Q: The target is the PRELI/MSF1 domain of human SEC14-like protein 5.

Target sequence: VQRYQSPVRVYKYPFELVMAAYEKRFPTCPQIPVFLGSEVLRESRSPDGAVHVVERSCRLRVDAPRLLRKIAGVEHVVFVQTNILNWKERTLLIEAHNETFANRVVVNEHCSYTVHPENEDWTCFEQSASLDIRSFFGFENALEKIAMKQYTANVKRGKEVIEHYLNELISQGT

Starting minibinder: MSEFERFLMELLEVLEAALEDNRRRAREDPGISEEDAKREEREILREFSPIAAILVFVLESNQ

Co-folded model of the target and the binder:
Amino acid sequence: VQRYQSPVRVYKYPFELVMAAYEKRFPTCPQIPVFLGSEVLRESRSPDGAVHVVERSCRLRVDAPRLLRKIAGVEHVVFVQTNILNWKERTLLIEAHNETFANRVVVNEHCSYTVHPENEDWTCFEQSASLDIRSFFGFENALEKIAMKQYTANVKRGKEVIEHYLNELISQGT
Amino acid sequence: MSEFERFLMELLEVLEAALEDNRRRAREDPGISEEDAKREEREILREFSPIAAILVFVLESNQ
Repeated sequence: VQRYQSPVRVYKYPFELVMAAYEKRFPTCPQIPVFLGSEVLRESRSPDGAVHVVERSCRLRVDAPRLLRKIAGVEHVVFVQTNILNWKERTLLIEAHNETFANRVVVNEHCSYTVHPENEDWTCFEQSASLDIRSFFGFENALEKIAMKQYTANVKRGKEVIEHYLNELISQGT
Repeated sequence: MSEFERFLMELLEVLEAALEDNRRRAREDPGISEEDAKREEREILREFSPIAAILVFVLESNQ
């Protein structure tokens, strides 16, 4: 099993604006070309309306050589993502895991958006993940390390999507 | 070479290591028939693809 924990990232914008930018990702997101789309599986709200829980099925394109896609027998993979948004506490908790091939490899991802402890007009983001390959002939750890190195590199690029939508919202006067 | 191509190359290097380990064991253990070694080779290839598919996709971490 390989685990990752990001350093804290700070967006110098209020929680509510960051949430508006984040919501631009659904049901589809042109800024994430591999993201084919999503479907709401379950949705609930607390009685006072402060807590909003959404569970989504997210489809991702297989961006691998065509041969690999044919051997694996899939055109896309599915992740289940649960968003727990609390407007009173001003937090968004995100939990995601793969549904496709979960009997061979398990990926779990957790993210949080919270208010910066020293500036109420800023938002903190943290991300963690775990990767556990069930079995691959004694080479499980080697594959996990390679994959986690790539995951770490991709995390550094994830900031761009949120900043794109933040800039868009700001330019529109929203 | 792109970062993604380097990642795929590294995954393929592990596949090659697993296949070579199987061939080495077959050469060194007379209890392993040629048929047994070929069967294991097919299993290594069959199990690699679904794992690789998830590793390629799961690593889109744009949360």

A: All structures and changes in binding discussed here are computed predictions, not laboratory measurements.

Q: What does F57D do in the binder's second helix?

A: Computed binding goes down sharply. Phe57 rests against the target's Arg61, Val62 and Val77, whereas the aspartate design cannot be placed reliably. A charge probably suits this largely nonpolar patch poorly. The starting design remains the parent.

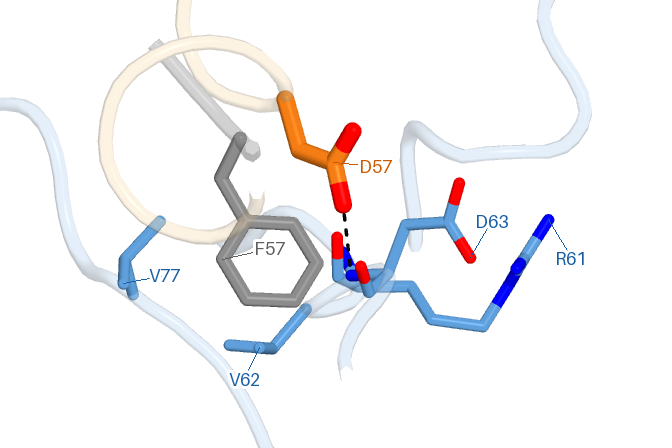
F57D beside target Arg61, Val62 and Val77, with the old side chain gray, the new one orange and target residues blue. Each close-up shows one of several predicted models, with close polar atoms joined by dashes; the discussion ignores those that don't recur across predictions.

Q: And E3R, in the first helix?

A: It brings a slight predicted gain and is carried forward. The side chain moves from target Gln150 to Ala153, while binder Leu59 loses a backbone hydrogen bond to target Asn154. These contacts don't clearly explain the gain.

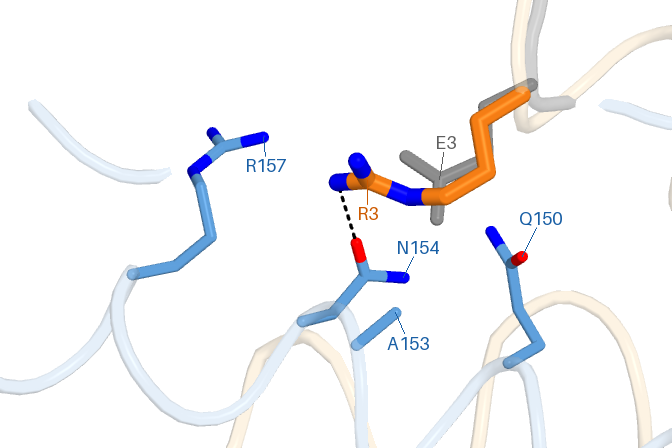
E3R near target Gln150, Ala153 and Asn154.

Q: How does P50E fare in the second helix?

A: It is predicted to be neutral, so proline stays. Glutamate keeps the contact with target Phe101, reaches Ala72 and turns packing against Arg104 into a salt bridge. Binder Phe57, however, loses target Arg61 and Val62, which may cancel any benefit.

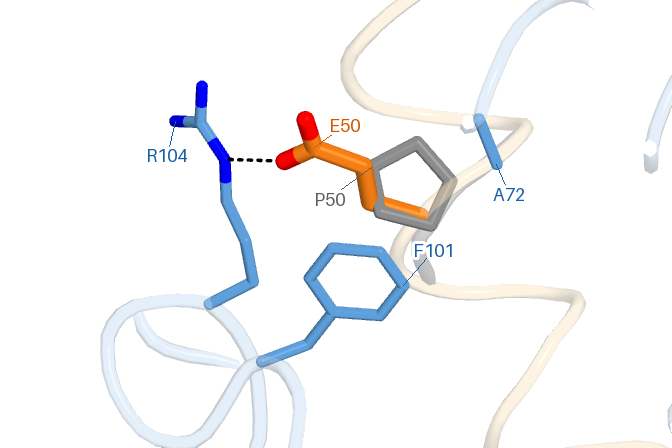
P50E with target Ala72, Phe101 and Arg104.

Q: What about three leucines, E10L, A17L and E43L?

A: The predicted loss is large, and the parent stands. Glu10 had a salt bridge to target Lys149 and touched Ile146, while binder Ala17 and Glu43 met target Phe139 and Phe137, respectively. None of the leucines holds a lasting contact, and the binder shifts. Losing the charge pair may contribute, but no mutation is tested alone.

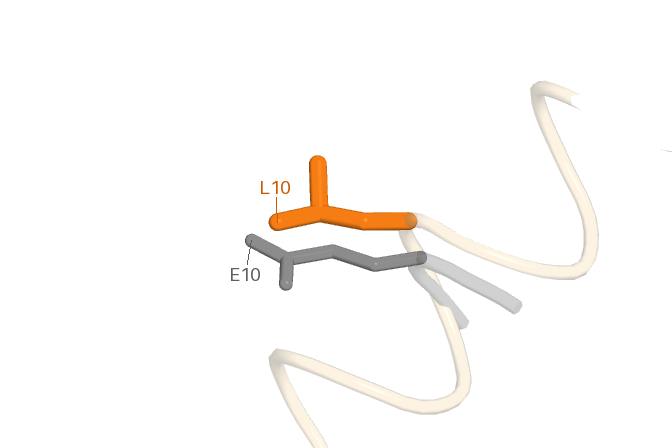
E10L, with the old binder overlaid on the new pose and no target residue close enough to draw.

Q: What happens with L11G?

A: Predicted affinity decreases steeply, so leucine stays. Leu11 leans on target Ile146 from the first helix, and with glycine no dependable binding mode emerges. Glycine removes that nonpolar contact and may also loosen the helix.

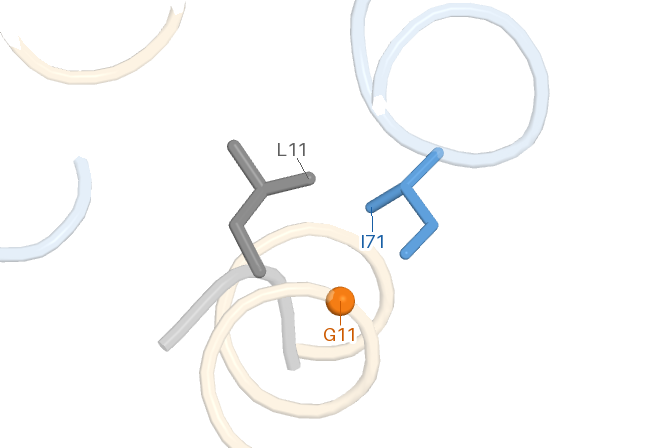
L11G near target Ile71, with the old binder overlaid on the new pose.

Q: Suppose the second helix takes I44V, I51S and I54Y?

A: That is predicted to diminish binding greatly, and the design is dropped. Ile44 lay against target Phe136 and Phe137, Ile51 against target Ile133 and Phe136, and Ile54 against target Val77, Thr100, Phe101 and Val105. The new design's placement is uncertain. A small polar serine or a bulky tyrosine could disrupt this hydrophobic face, though the three effects can't be separated.

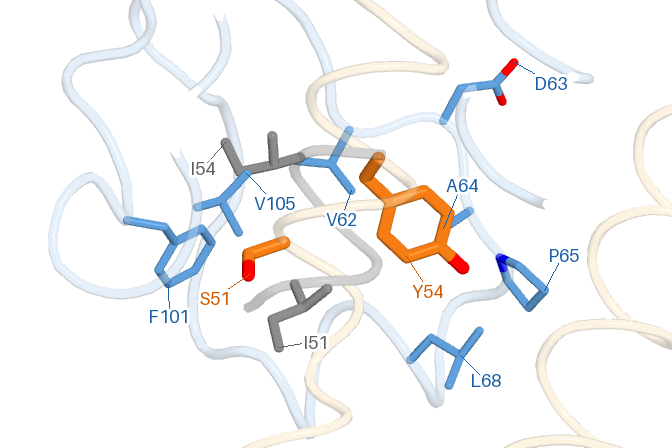
I54Y and I51S, with target residues including Val62, Leu68, Phe101 and Val105.

Q: And S49A, I54V and E60Q together?

A: Computed binding is essentially unchanged, and so is the parent. Alanine touches target Ile71 and Ala72 as serine did. Valine keeps target Phe101 and Val105, trading Val77 and Thr100 for Asn98, and binder position 60 only grazes the target either way. These conservative swaps seem to preserve enough packing.

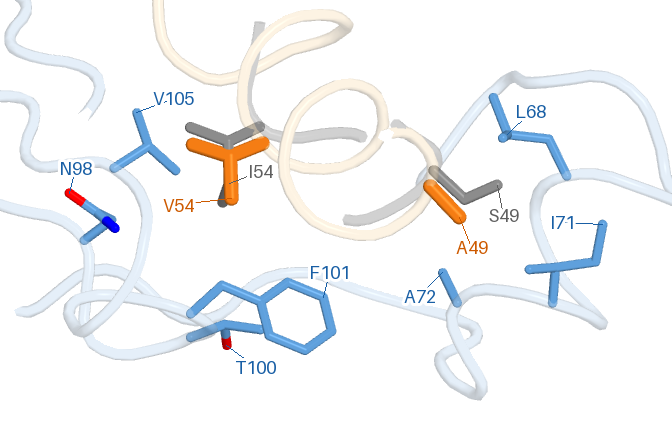
I54V and S49A with target Ile71, Ala72, Asn98, Phe101 and Val105.

Q: What comes of V14F, E40I and S49L?

A: The set is predicted to be deleterious and isn't kept. Phe14 adds target Phe136 and Ile146 to valine's partners, Phe139, Ala142 and Leu143. But binder position 40 loses target Phe137, position 49 loses target Ala72, and the binder moves. Larger nonpolar side chains may be displacing it instead of improving the fit.

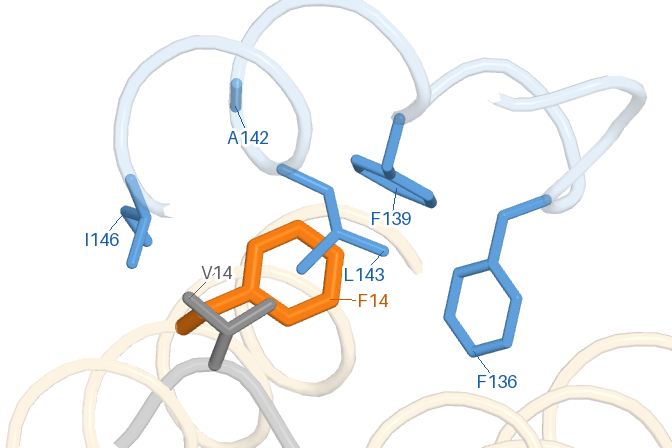
V14F among target Phe136, Phe139, Ala142, Leu143 and Ile146.

Q: How about I51M alone?

A: Computed binding goes down, so isoleucine stays. Methionine keeps target Ile133 but loses Phe136, and as the binder repositions, its Ile44 also leaves that ring. Since both side chains are nonpolar, isoleucine's branched shape probably matters.

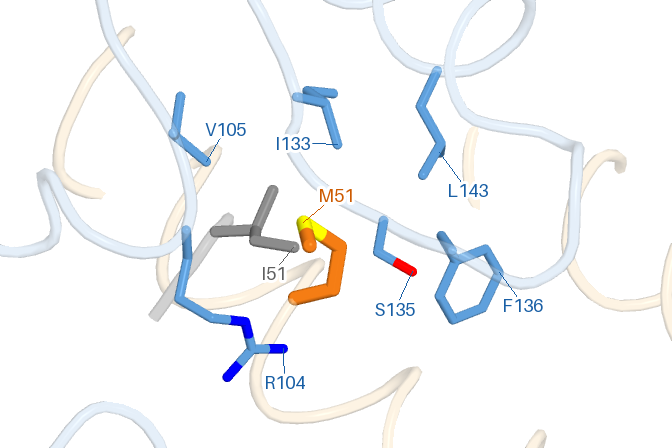
I51M near target Ile133, Phe136 and Leu143.

Q: What does S61Y do in the binder's tail?

A: Predicted affinity increases, and this design becomes the parent. Serine had no consistent partner. Tyrosine nestles among target Ile32, Val34, Phe35, Leu60 and Phe79 and hydrogen bonds to Gln81. Its ring appears to fill an unused hydrophobic pocket that also offers a polar partner for a hydroxyl.

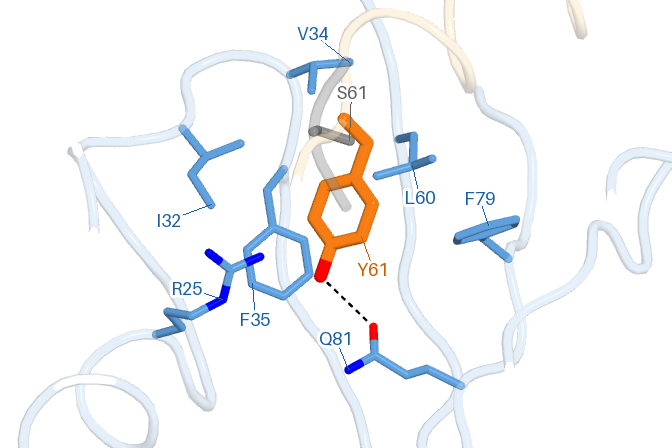
S61Y with target Ile32, Val34, Phe35, Leu60, Phe79 and Gln81.

Q: And E47M, I51Y and Q63T?

A: They give a large predicted loss and are discarded. No trustworthy arrangement remains. In the parent, Glu47 forms a salt bridge with target Arg104, Ile51 meets target Ile133 and Phe136, and Gln63 hydrogen bonds to target Tyr22, Gln81 and Glu109. Removing the charge, crowding position 51 or shortening the glutamine could each be responsible.

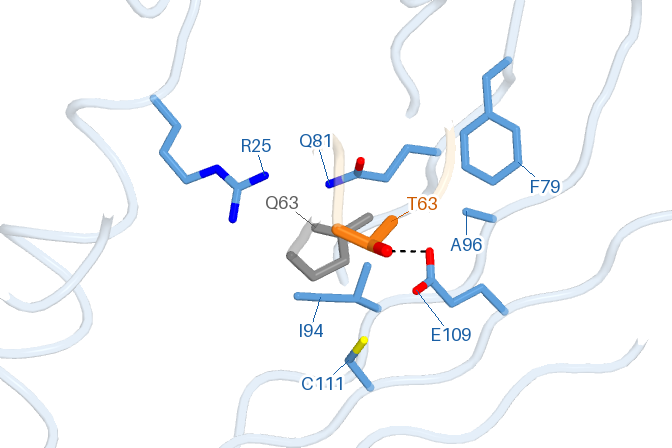
Q63T with target residues including Arg25, Gln81 and Glu109.

Q: What about I54V, F57P and L59T, near the second helix's end?

A: Together they are predicted to boost binding slightly, and all three join the parent. Val54 retains target Asn98, Phe101 and Val105 but gives up Val77 and Thr100. Binder Pro57 keeps target Leu60 and Val77 while losing Arg61 and Val62. Like leucine, Thr59 touches target Ala147 and Tyr151, and it adds Gln150 and a backbone hydrogen bond to Asn154. No single mutation can take the credit, but proline may be tolerated because, unlike aspartate, it is nonpolar, and little helix follows it.

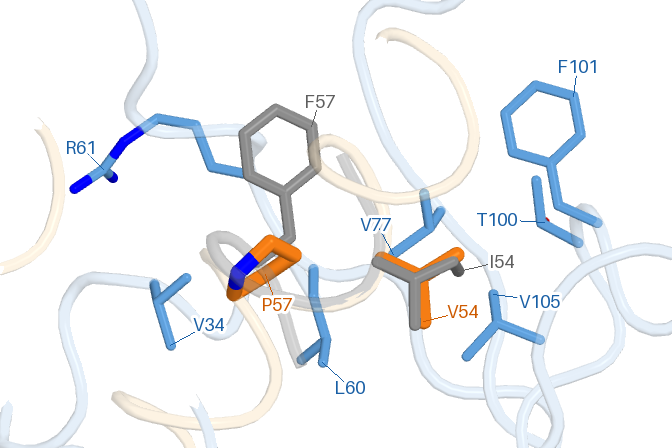
I54V and F57P with target Leu60, Val77, Phe101 and Val105.

Q: How do R3Q, P50I and T59V compare?

A: Predicted affinity holds about level, and the parent is retained. Gln3 touches target Gln150 in place of Ala153 and Asn154, while binder Ile50 and Val59 keep their predecessors' partners. Position 59's hydrogen bond to target Asn154 survives, as it uses the backbone and needs no hydroxyl.

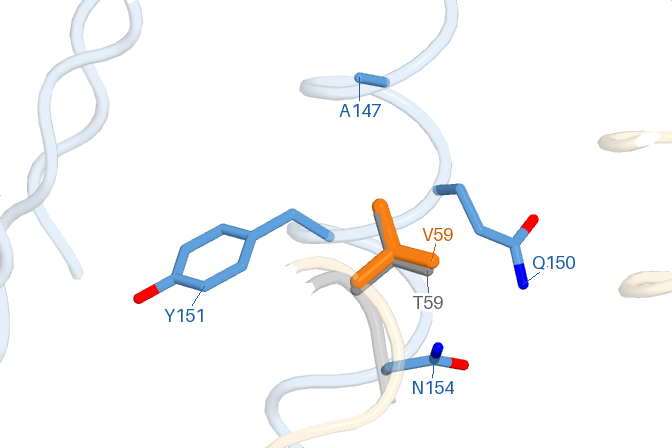
T59V beside target Ala147, Gln150, Tyr151 and Asn154.

Q: And N62P, in the tail?

A: It is predicted to be neutral and isn't adopted. Proline keeps the backbone hydrogen bond to target Arg25 and the contacts with Arg157 and Gly158. It loses asparagine's hydrogen bond to the backbone of target Asn154 but reaches Ile32, perhaps an even trade.

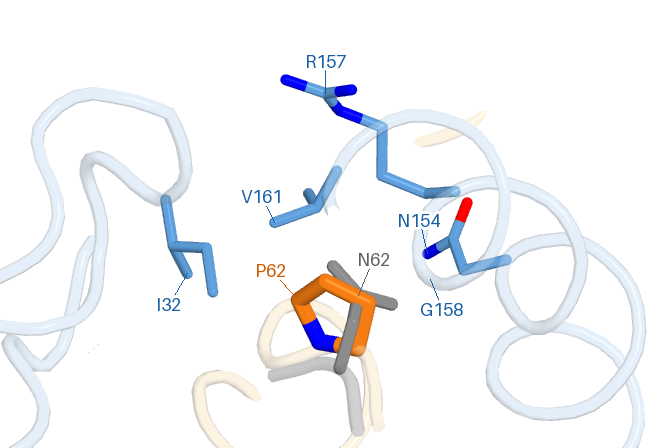
N62P near target Ile32, Asn154, Arg157 and Gly158.

Q: What does P50E do in the current parent?

A: Here computed binding goes down dramatically, so proline stays. Pro50 sits against target Phe101 and Arg104, while the glutamate design has no reliable placement. The same mutation was neutral earlier, so its effect seems to depend on the intervening changes, though the contacts don't show how.

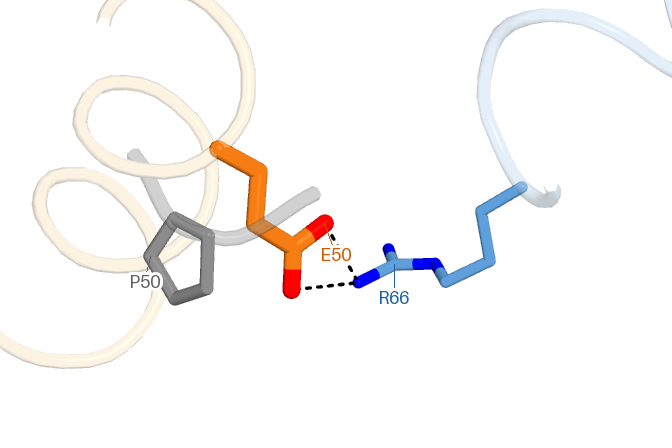
P50E near target Arg66, with the old binder overlaid on the new pose.

Q: Which design ranks highest overall?

A: The one carrying E3R, I54V, F57P, L59T and S61Y, with a confidently modelled interface and a large predicted gain over the start.

Its sequence: MSRFERFLMELLEVLEAALEDNRRRAREDPGISEEDAKREEREILREFSPIAAVLVPVTEYNQ

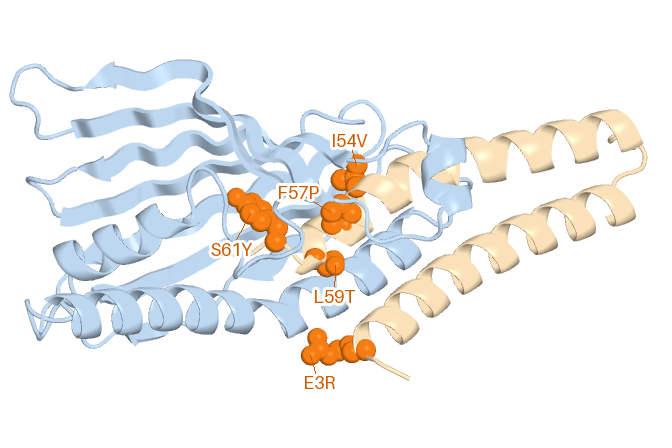
The whole final complex, with the target pale blue, the binder pale orange and side chains that differ from the start as orange spheres.

Q: What does this target want from a binder?

A: The predictions favor a closely fitted hydrophobic face. The binder's Phe7, Leu11 and Val14 cover the target around Leu143 and Ile146, and its Ile44, Phe48 and Ile51 gather around target Phe136. Isoleucine is preferred at 51, while isoleucine or valine serves at 54. In the tail, tyrosine at 61 gives the clearest single predicted gain.

The favored designs also keep the salt bridges from binder Glu10 and Glu47 to target Lys149 and Arg104, and the hydrogen bonds of binder Gln63, though these positions change only alongside others. The predictions argue against aspartate at 57, glycine at 11 and adding bulk at several interface sites at once. Glutamate at 50 is risky, since its predicted effect depends on the rest of the binder.